# Fitting an antibody Fv to the helices and strands of a tail protein

This site on a Pseudomonadota tail protein asks for two kinds of chemistry at once. Its helices display alanines and leucines, which offer nonpolar surface but no side-chain hydrogen bonds, while nearby carboxylates and exposed backbone need polar partners if they are to give up water. An antibody Fv has to accommodate both in a single orientation.

Target sequence: MNNDTQNSAIIELDEPIKRGDNFITSLTVRKPKAGALRGISLIELANLNVSALQIVLPRITEPTLTAHDIANMDPADLLAVGAEVAGFLASKADRLSVSPAK

Starting Fv: VH: EVQLVESGPGLVQPSQSLSITCTVSGFSLSRHAVHWVRQSPGKGLEWLGVIRTGSYTAYNAAFISRLSITKDNSKSQVFFKMNSLQPNDTAVYYCDRPTRKPGREPYWGQGTLVTVSA VL: DVLMTQSPLSLPVSLGDQASISCRSSQTVLQLNGITFLEWYLQKPGQSPKLLIYKASNRFYGVPDRFSGSGSGTDFTLKISRVEAEDLGVYYCFQANVFFYTFGGGTKLEIK

Structure prediction before any mutation:
């Protein structure tokens, strides 16, 4: 069974993130629990607001992303990461609304 | 080599369901999302939906009430099911794996023609 | 729903002409870190669509500089400064949103 896959997702980055002399080429994003969502607007997160992502992603990414990384991340990679986060939060019923609720 | 191959019924009667299997090779469904697109003579390209690595799905609003996308990572297969087909659902159906990396094109299957008889 | 409306549906040209194709969305196209998720594709008969422009204005690798994309918000334009025979085919605009993607209806670039 793929229970571990349902609680996390791997994203291959189009643009590796430089970390000193090293590069982050892929990320694991964990399903956020209630504690990881503290202090953020779920509506803003569902709309991929960068400020919300800068709060949540450091809590749920491996390697851990910083707010600086997120602000400078390639937008296509950030969209891919954000889509996985939004997917973890949404049920099939919520997805029938077509767009993220505001 | 990355490949996606669609396998479908060819002909579907009105009001019946369509099932298409996309078999992938050269990559893992646990690491890449797969999208579904169709192309009809009068409408061109229509994005239908996606299944992502965490098994999250999203659908085009016009199809969400009758479309289901699932997968089996161990079989390298993505399953497309659409209910209540009508003649205007006649199209070539594709699965694809998009990319934005320089020097790489989105990987498209060859497509499978589905004809809904009148 | 984000609807993408292209005009014209058919654009007859002579070789060497400038061509301009419009794409309008029913809602503001997603923008993230100042980048608009709007793309342009060309599909030639019997081929899969090929990416021309991404991020509204960036040419994809190998795309000639006679192609340019512009626009923001809801209004986008693809221009071809000098149409060549290899440019003929159907052009699609495309938007990516958090949950879903949408193609425009297509514009056929063809010889007069």
């Amino acid at each position: 069974m793929n229970n571990d896959t349902q609680n996390s997702a791997i994203i291959e980055l189009d643009e590796p993130i430089k970390r000193g002399d090293n590069f982050i080429t892929s990320l694991t994003v964990r399903k956020p629990k209630a504690g990881a969502l503290r202090g953020i607007s779920l509506i803003e997160l569902a709309n991929l607001n960068v400020s919300a992502l800068q709060i949540v992603l450091p809590r749920i990414t491996e390697p851990t992303l910083t707010a600086h990384d997120i602000a400078n991340m390639d937008p296509a990679d950030l969209l891919a990461v954000g889509a996985e986060v939004a997917g973890f939060l949404a049920s099939k019923a919520d997805r029938l609304s077509v767009s993220p609720a505001k | 080599e990355v490949q996606l191959v669609e396998s479908g019924p060819g002909l579907v009667q009105p009001s019946q369901s369509l099932s298409i299997t996309c078999t992938v090779s050269g990559f893992s469904l646990s690491r890449h999302a797969v999208h579904w697109v169709r192309q009809s003579p009068g409408k061109g390209l229509e994005w239908l939906g996606v299944i992502r690595t965490g098994s999250y799905t999203a659908y085009n609003a016009a199809f969400i009430s009758r479309l289901s996308i699932t997968k089996d990572n161990s079989k390298s297969q993505v399953f497309f099911k659409m209910n209540s087909l009508q003649p205007n659902d006649t199209a070539v159906y594709y699965c694809d794996r998009p990319t934005r990396k320089p020097g790489r094109e989105p990987y498209w299957g060859q497509g499978t023609l589905v004809t809904v008889s009148a | 729903d984000v609807l993408m409306t292209q005009s014209p549906l058919s654009l007859p040209v002579s070789l060497g002409d400038q061509a301009s194709i419009s794409c309008r969305s029913s809602q503001t196209v997603l923008q993230l870190n100042g980048i608009t998720f709007l793309e342009w594709y060309l599909q030639k008969p019997g081929q899969s669509p090929k990416l021309l422009i991404y991020k509204a204005s960036n040419r994809f690798y190998g795309v000639p500089d006679r192609f340019s994309g512009s626009g923001s918000g809801t209004d986008f334009t693809l221009k071809i400064s000098r149409v060549e025979a290899e440019d003929l085919g159907v052009y699609y605009c495309f938007q990516a949103n958090v949950f879903f993607y949408t193609f425009g209806g297509g514009t056929k670039l063809e010889i007069k």

Every structure and every change in binding described here is computed, and none is measured. Binder residues carry HC or LC for the heavy or light chain, target residues have no chain prefix, and numbering runs sequentially along each chain. Each step mutates the incumbent, the best design so far.

## The CDR3 loops and the E84 helix

Step 1 changes the binder by HC K101R and LC F99G, with no net effect on predicted binding. The lysine rests against target D14; arginine keeps that contact, hydrogen-bonds to its backbone and reaches P16. Glycine gives up the phenylalanine's contact with target A86. The Fv shifts and forms other hydrogen bonds, so gains and losses may cancel. The starting design remains the incumbent.

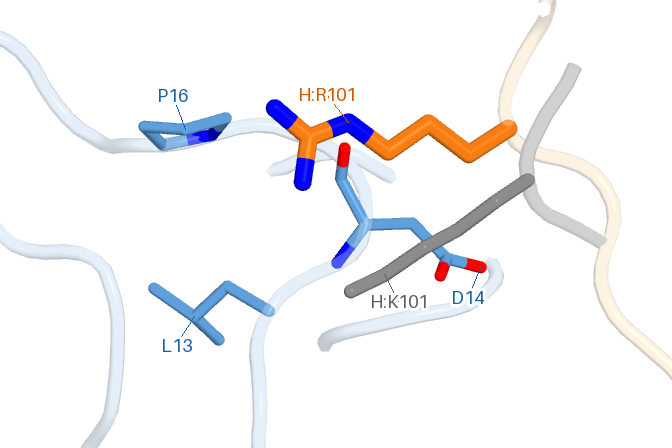
HC K101R beside target L13, D14 and P16, with the old side chain gray, the new one orange and the target residues blue. Each close-up shows one of several predicted models, with close polar atoms joined by dashes; the text counts only contacts that most of the models share.

Think of step 2, HC Y56W with HC R104K, as a predicted upgrade to binding. The tyrosine lies against target G87 and R95, whereas tryptophan covers G87 and E84 and hydrogen-bonds to the glutamate. An indole plausibly suits this spot by combining a broad face with an NH donor. Neither residue at HC 104 makes lasting contact, though this step cannot separate the mutations. Both carry forward.

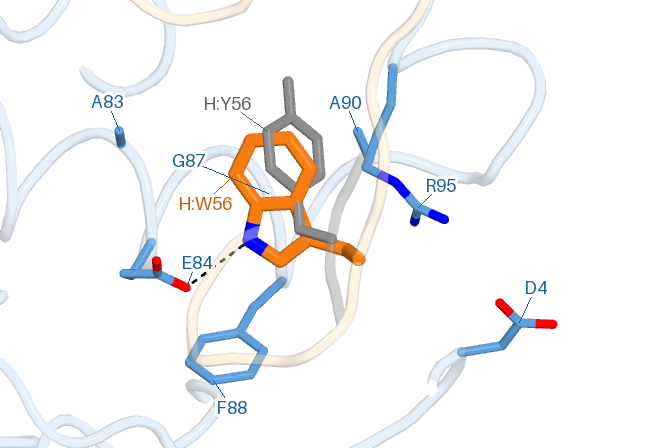
HC Y56W among target residues including E84, G87 and R95.

In step 3, the expected effect of LC V98A and LC Y101M on affinity is negligible, and neither is kept. Valine spans target L48 and A83, while alanine reaches only L48. LC 101 has no persistent contact as either residue, so little of the interface changes.

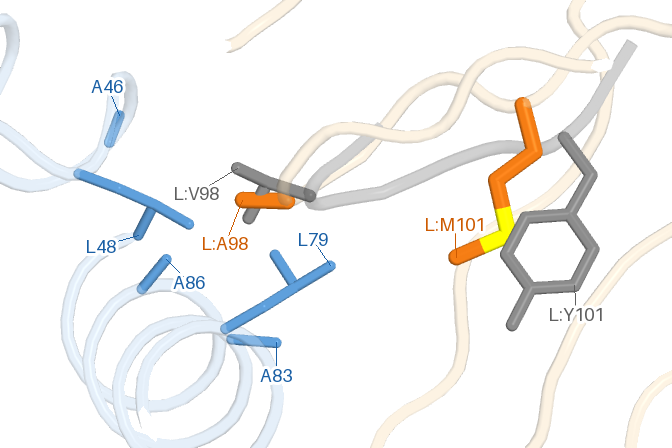
LC V98A and LC Y101M near target L48, L79, A83 and A86.

## The leucine patch and CDR-H2

Checked in silico, step 4, LC L30F with LC L32R, looks like a large downgrade and is dropped. Both leucines touch target L79, and LC L32 also meets L48. The mutant has no reliable modelled placement, so its contacts cannot be read. Putting a charge into this nonpolar patch is a likely cost, but the phenylalanine may contribute.

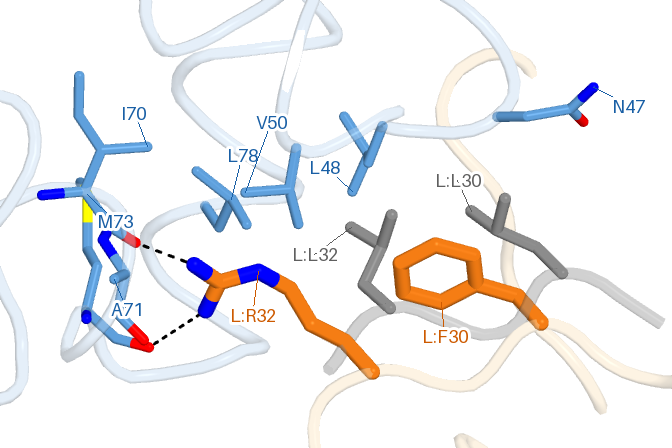
LC L32R and LC L30F with target N47, L48, V50, M73 and L78.

Assuming the binder acquires HC Y59W, as in step 5, the complex is predicted to be about as stable as before. Tyrosine only grazes target R95 and L96. The larger ring settles against L96 without evident benefit, and the incumbent stays.

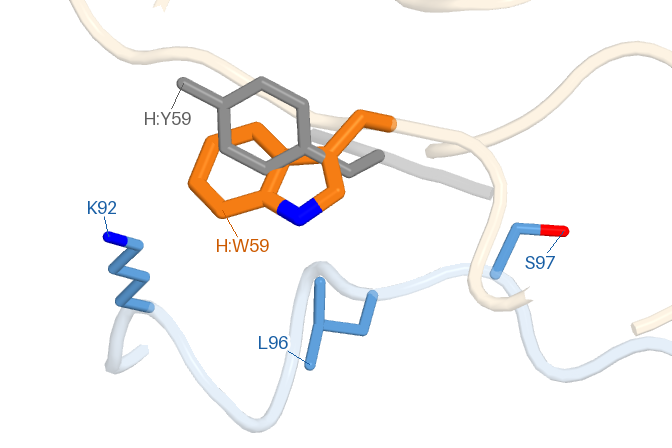
HC Y59W near target K92, L96 and S97.

Step 6 changes the binder by HC R52V and HC R100M, and what follows is impaired predicted binding. In the incumbent, HC R52 brushes target A83 and E84, and HC R100 leans on A76. The mutant cannot be placed with confidence. Removing two positive charges near an acidic surface may be the trouble, and both arginines stay.

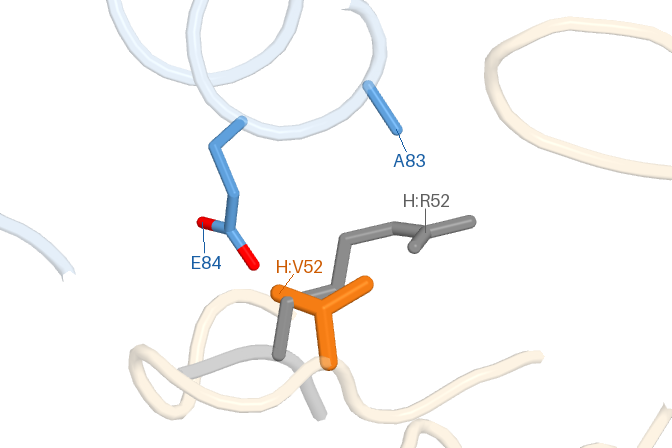
HC R52V opposite target A83 and E84.

Think of step 7, HC G54Y with HC W56Y, as a downgrade to modelled binding. The glycine backbone hydrogen-bonds to target E84; its replacement contacts A9 and F88 and bonds to the backbone of E84 and F88. Tyrosine at HC 56 sits on target G87 and A90, without the indole's bond to E84. The Fv moves and gains contacts at target V98, apparently too little compensation. The pair is discarded, with neither mutation singled out.

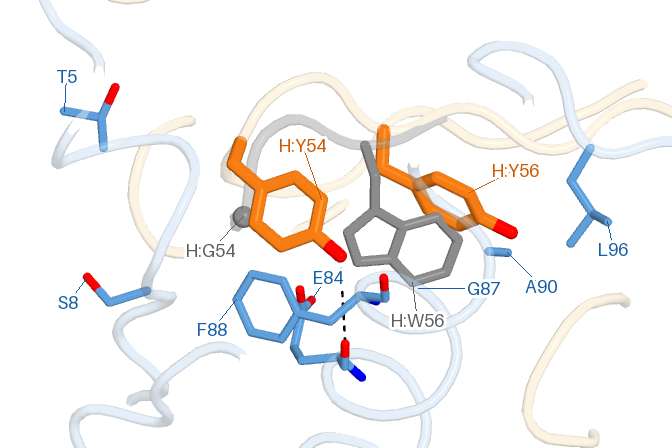
HC G54Y and HC W56Y around target E84, G87, F88 and A90.

In step 8, the computed effect of LC L32S and LC F99W on affinity is strongly detrimental, and the incumbent holds. The leucine covers target L48 and L79, and the phenylalanine covers A86 and G87. No dependable arrangement emerges for the mutant. Serine may leave the leucine patch uncovered, or tryptophan may crowd the helix.

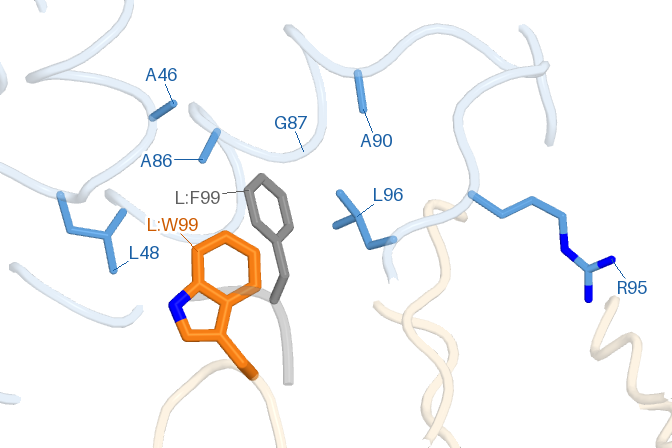
LC F99W with target residues including A86, G87, A90 and L96.

## The strand edges and CDR-L1

Checked in silico, step 9, HC R31I with HC Y59D, looks like a wash and is not retained. Isoleucine preserves the arginine's packing against target I10 and E12 but cannot form its salt bridge to E12. Aspartate loses the tyrosine's light touch on target R95 and L96, and the Fv shifts. Neither lost interaction seems essential here.

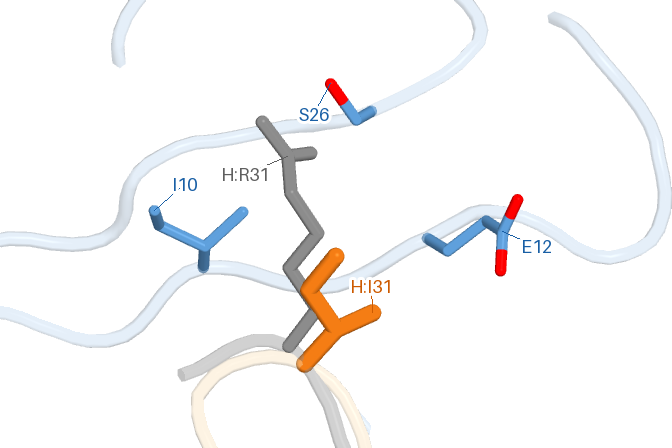
HC R31I beside target I10, E12 and S26.

If the binder acquires HC Y59Q, in step 10, the expected stability of the complex is about the same. Glutamine replaces the glancing ring contact with a hydrogen bond to the target L96 backbone, and HC I64 meets S97. The bond may only repay the cost of shedding water. Tyrosine stays.

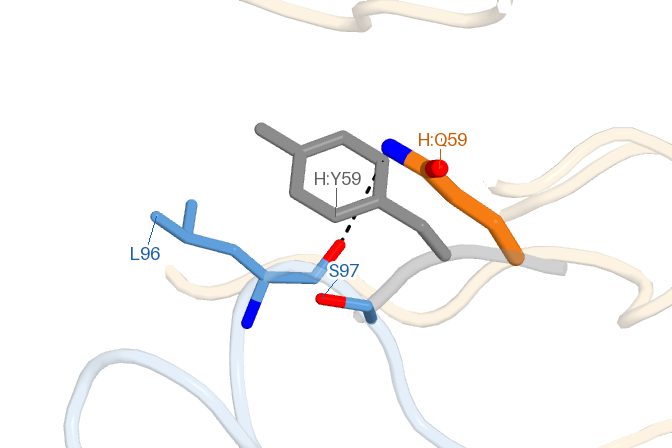
HC Y59Q alongside target L96 and S97.

Step 11 changes the binder by LC F37L, with no net predicted effect and no change of incumbent. Phenylalanine touches target P75, A76 and L79. Leucine lets go of A76 but holds the others, and LC L32 now reaches P75, so a smaller hydrocarbon seems adequate.

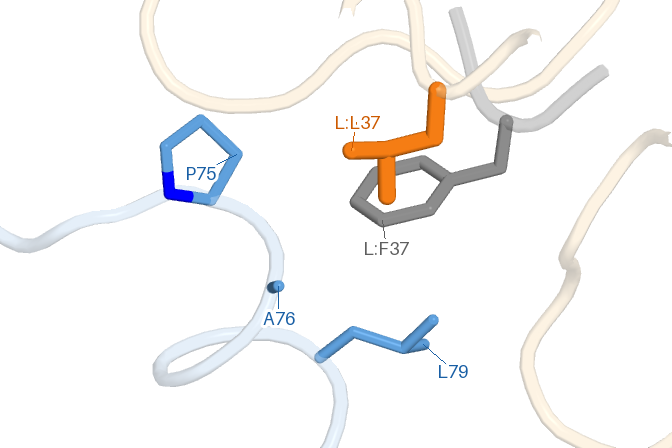
LC F37L facing target P75, A76 and L79.

Think of step 12, LC L30Y, as neutral for predicted binding. Tyrosine keeps the leucine's contact with target L79 and adds a hydrogen bond to the N47 backbone as the Fv repositions. The ring evidently fits, but it is not carried forward.

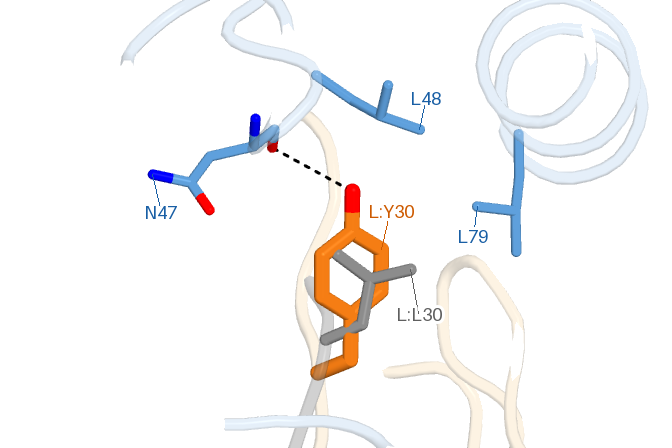
LC L30Y near target N47, L48 and L79.

In step 13, the predicted effect of HC R31T on affinity is beneficial, giving a new incumbent. Threonine stays against target I10 and relinquishes the E12 salt bridge. The Fv shifts, bringing HC W47 onto target V98 and P100, and HC W56 onto L96. Exposed salt bridges are often worth little, and a short side chain may permit better seating elsewhere. Isoleucine brought no such benefit, though it is larger, nonpolar and was paired with another mutation.

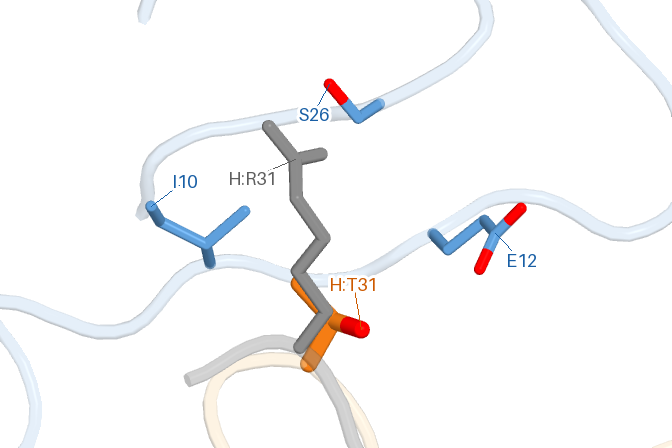
HC R31T beside target I10, E12 and S26.

Checked in silico, step 14, HC Y59G, looks like a downgrade and is dropped. In this incumbent the tyrosine lies along target R95 and hydrogen-bonds to it, while its backbone pairs with L96 and V98. Glycine only skims target V98, and HC W47, HC W56 and HC T57 lose contacts along the same segment. The earlier tolerance at HC 59 may reflect its looser engagement then; glycine's flexibility may also undermine strand pairing.

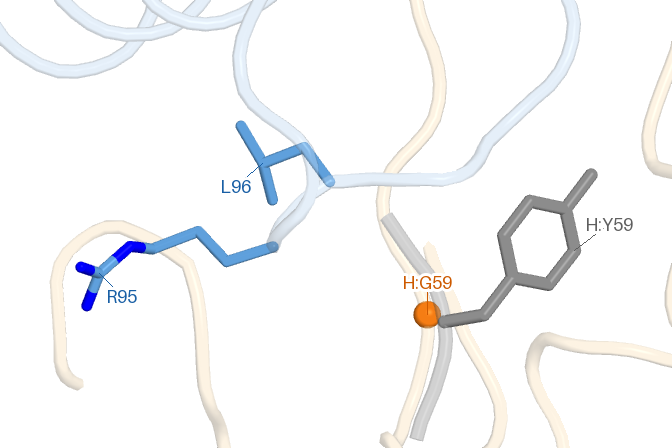
HC Y59G alongside target R95 and L96.

## The loops around P75, L79 and D14

Assuming the binder acquires LC L30W, in step 15, the complex is predicted to be far less stable, so leucine stays. Tryptophan adds target L48 to the existing L79 contact, but HC W47 leaves P100, HC W56 leaves L96 and HC Y59 loses its bond to R95. Tyrosine was tolerated in an earlier incumbent; the bulkier indole may lever the heavy chain out of its present seat.

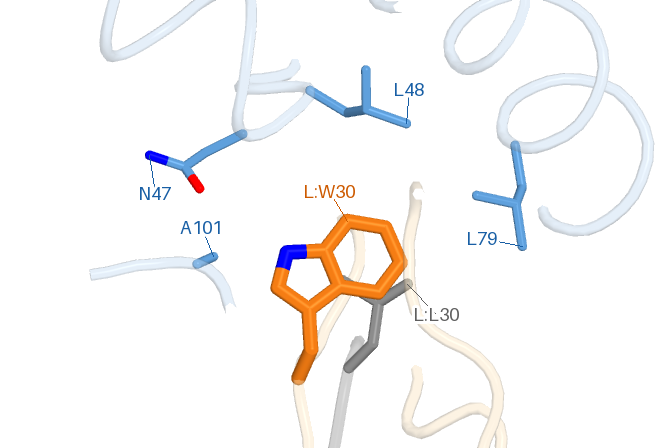
LC L30W with target N47, L48, L79 and A101.

Step 16 changes the binder by HC K104R, and no net effect on computed binding follows. Neither side chain engages the target consistently, and lysine stays. Because this reverses half of step 2, it points to HC Y56W as the source of that gain.

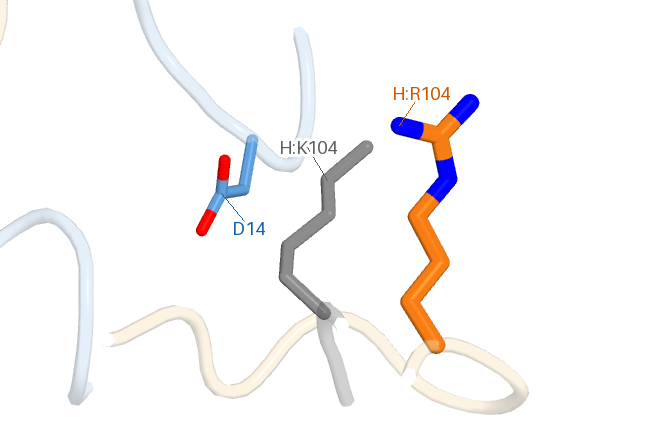
HC K104R and target D14.

Think of step 17, LC I35G, as an upgrade to predicted binding, and it carries forward. Isoleucine presses on target P75, whereas glycine hardly reaches it, and LC L30 also leaves L79. These lost contacts do not explain the gain. Relief of crowding or loop strain is one possibility.

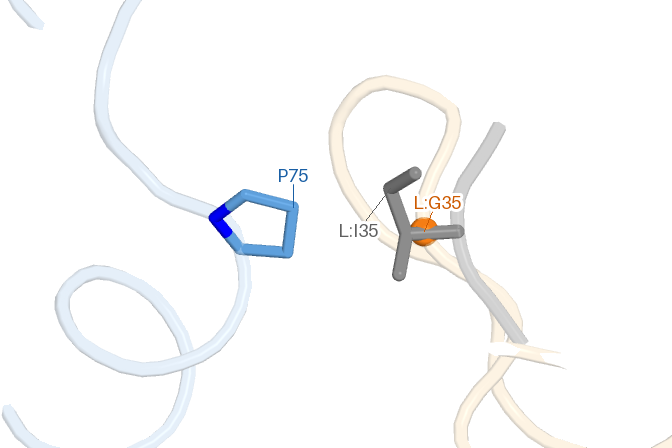
LC I35G next to target P75.

In step 18, the modelled effect of LC F37Y on affinity is severely detrimental, and phenylalanine stays. The ring keeps target P75 and A76 but loses L79. Despite new hydrogen bonds elsewhere, HC R52 and HC W56 stop packing against E84, and HC T57 loses its backbone pairing with D94. Since leucine was tolerated, the likely problem is the added length and polarity of a hydroxyl at a snug nonpolar contact.

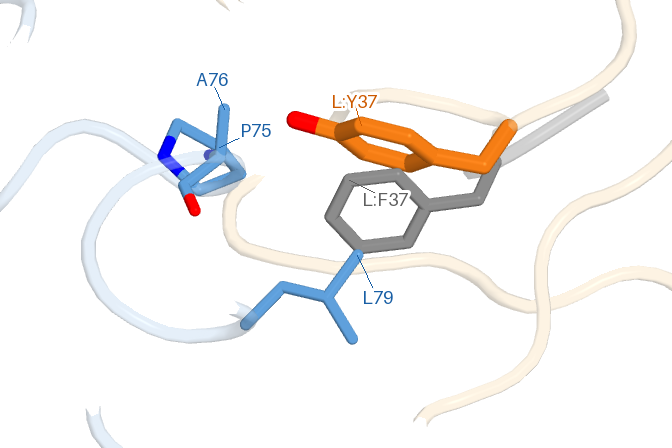
LC F37Y facing target P75, A76 and L79.

## The interface as a whole

The best design is the one from step 17, carrying HC R31T, HC Y56W, HC R104K and LC I35G. Its predicted binding is far better than that of the start, and its interface is modelled with confidence.

Final Fv: VH: EVQLVESGPGLVQPSQSLSITCTVSGFSLSTHAVHWVRQSPGKGLEWLGVIRTGSWTAYNAAFISRLSITKDNSKSQVFFKMNSLQPNDTAVYYCDRPTRKPGKEPYWGQGTLVTVSA VL: DVLMTQSPLSLPVSLGDQASISCRSSQTVLQLNGGTFLEWYLQKPGQSPKLLIYKASNRFYGVPDRFSGSGSGTDFTLKISRVEAEDLGVYYCFQANVFFYTFGGGTKLEIK

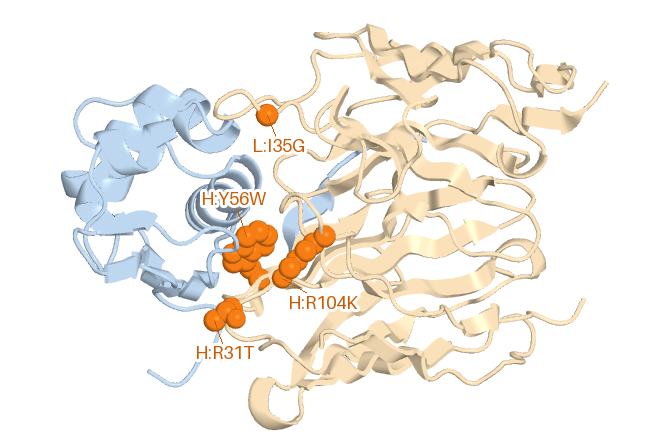
The whole final complex, with the target pale blue, the binder pale orange and the side chains that differ from the start as orange spheres.

On the target's L48, P75 and L79 patch, the predictions favor moderate hydrocarbon side chains: leucine at LC 32 and phenylalanine at LC 37, where leucine also serves, with glycine at LC 35. Farther along the helix, they favor tryptophan at HC 56 to cover target G87 and bond to E84. In the final model, HC R52 forms a salt bridge with that glutamate and LC F99 covers A86.

At the strands, they favor a small threonine at HC 31 over a salt-bridging arginine, and retaining HC Y59, whose backbone joins those of HC T57 and HC A61 in pairing with target D94 to V98. They argue against glycine at HC 59, tryptophan at LC 30 and tyrosine at LC 37. On the weaker evidence of paired mutations, they also disfavor polar residues at LC 32 and removing HC R52 and HC R100 together. An added local contact is expected to help only if both chains remain well seated.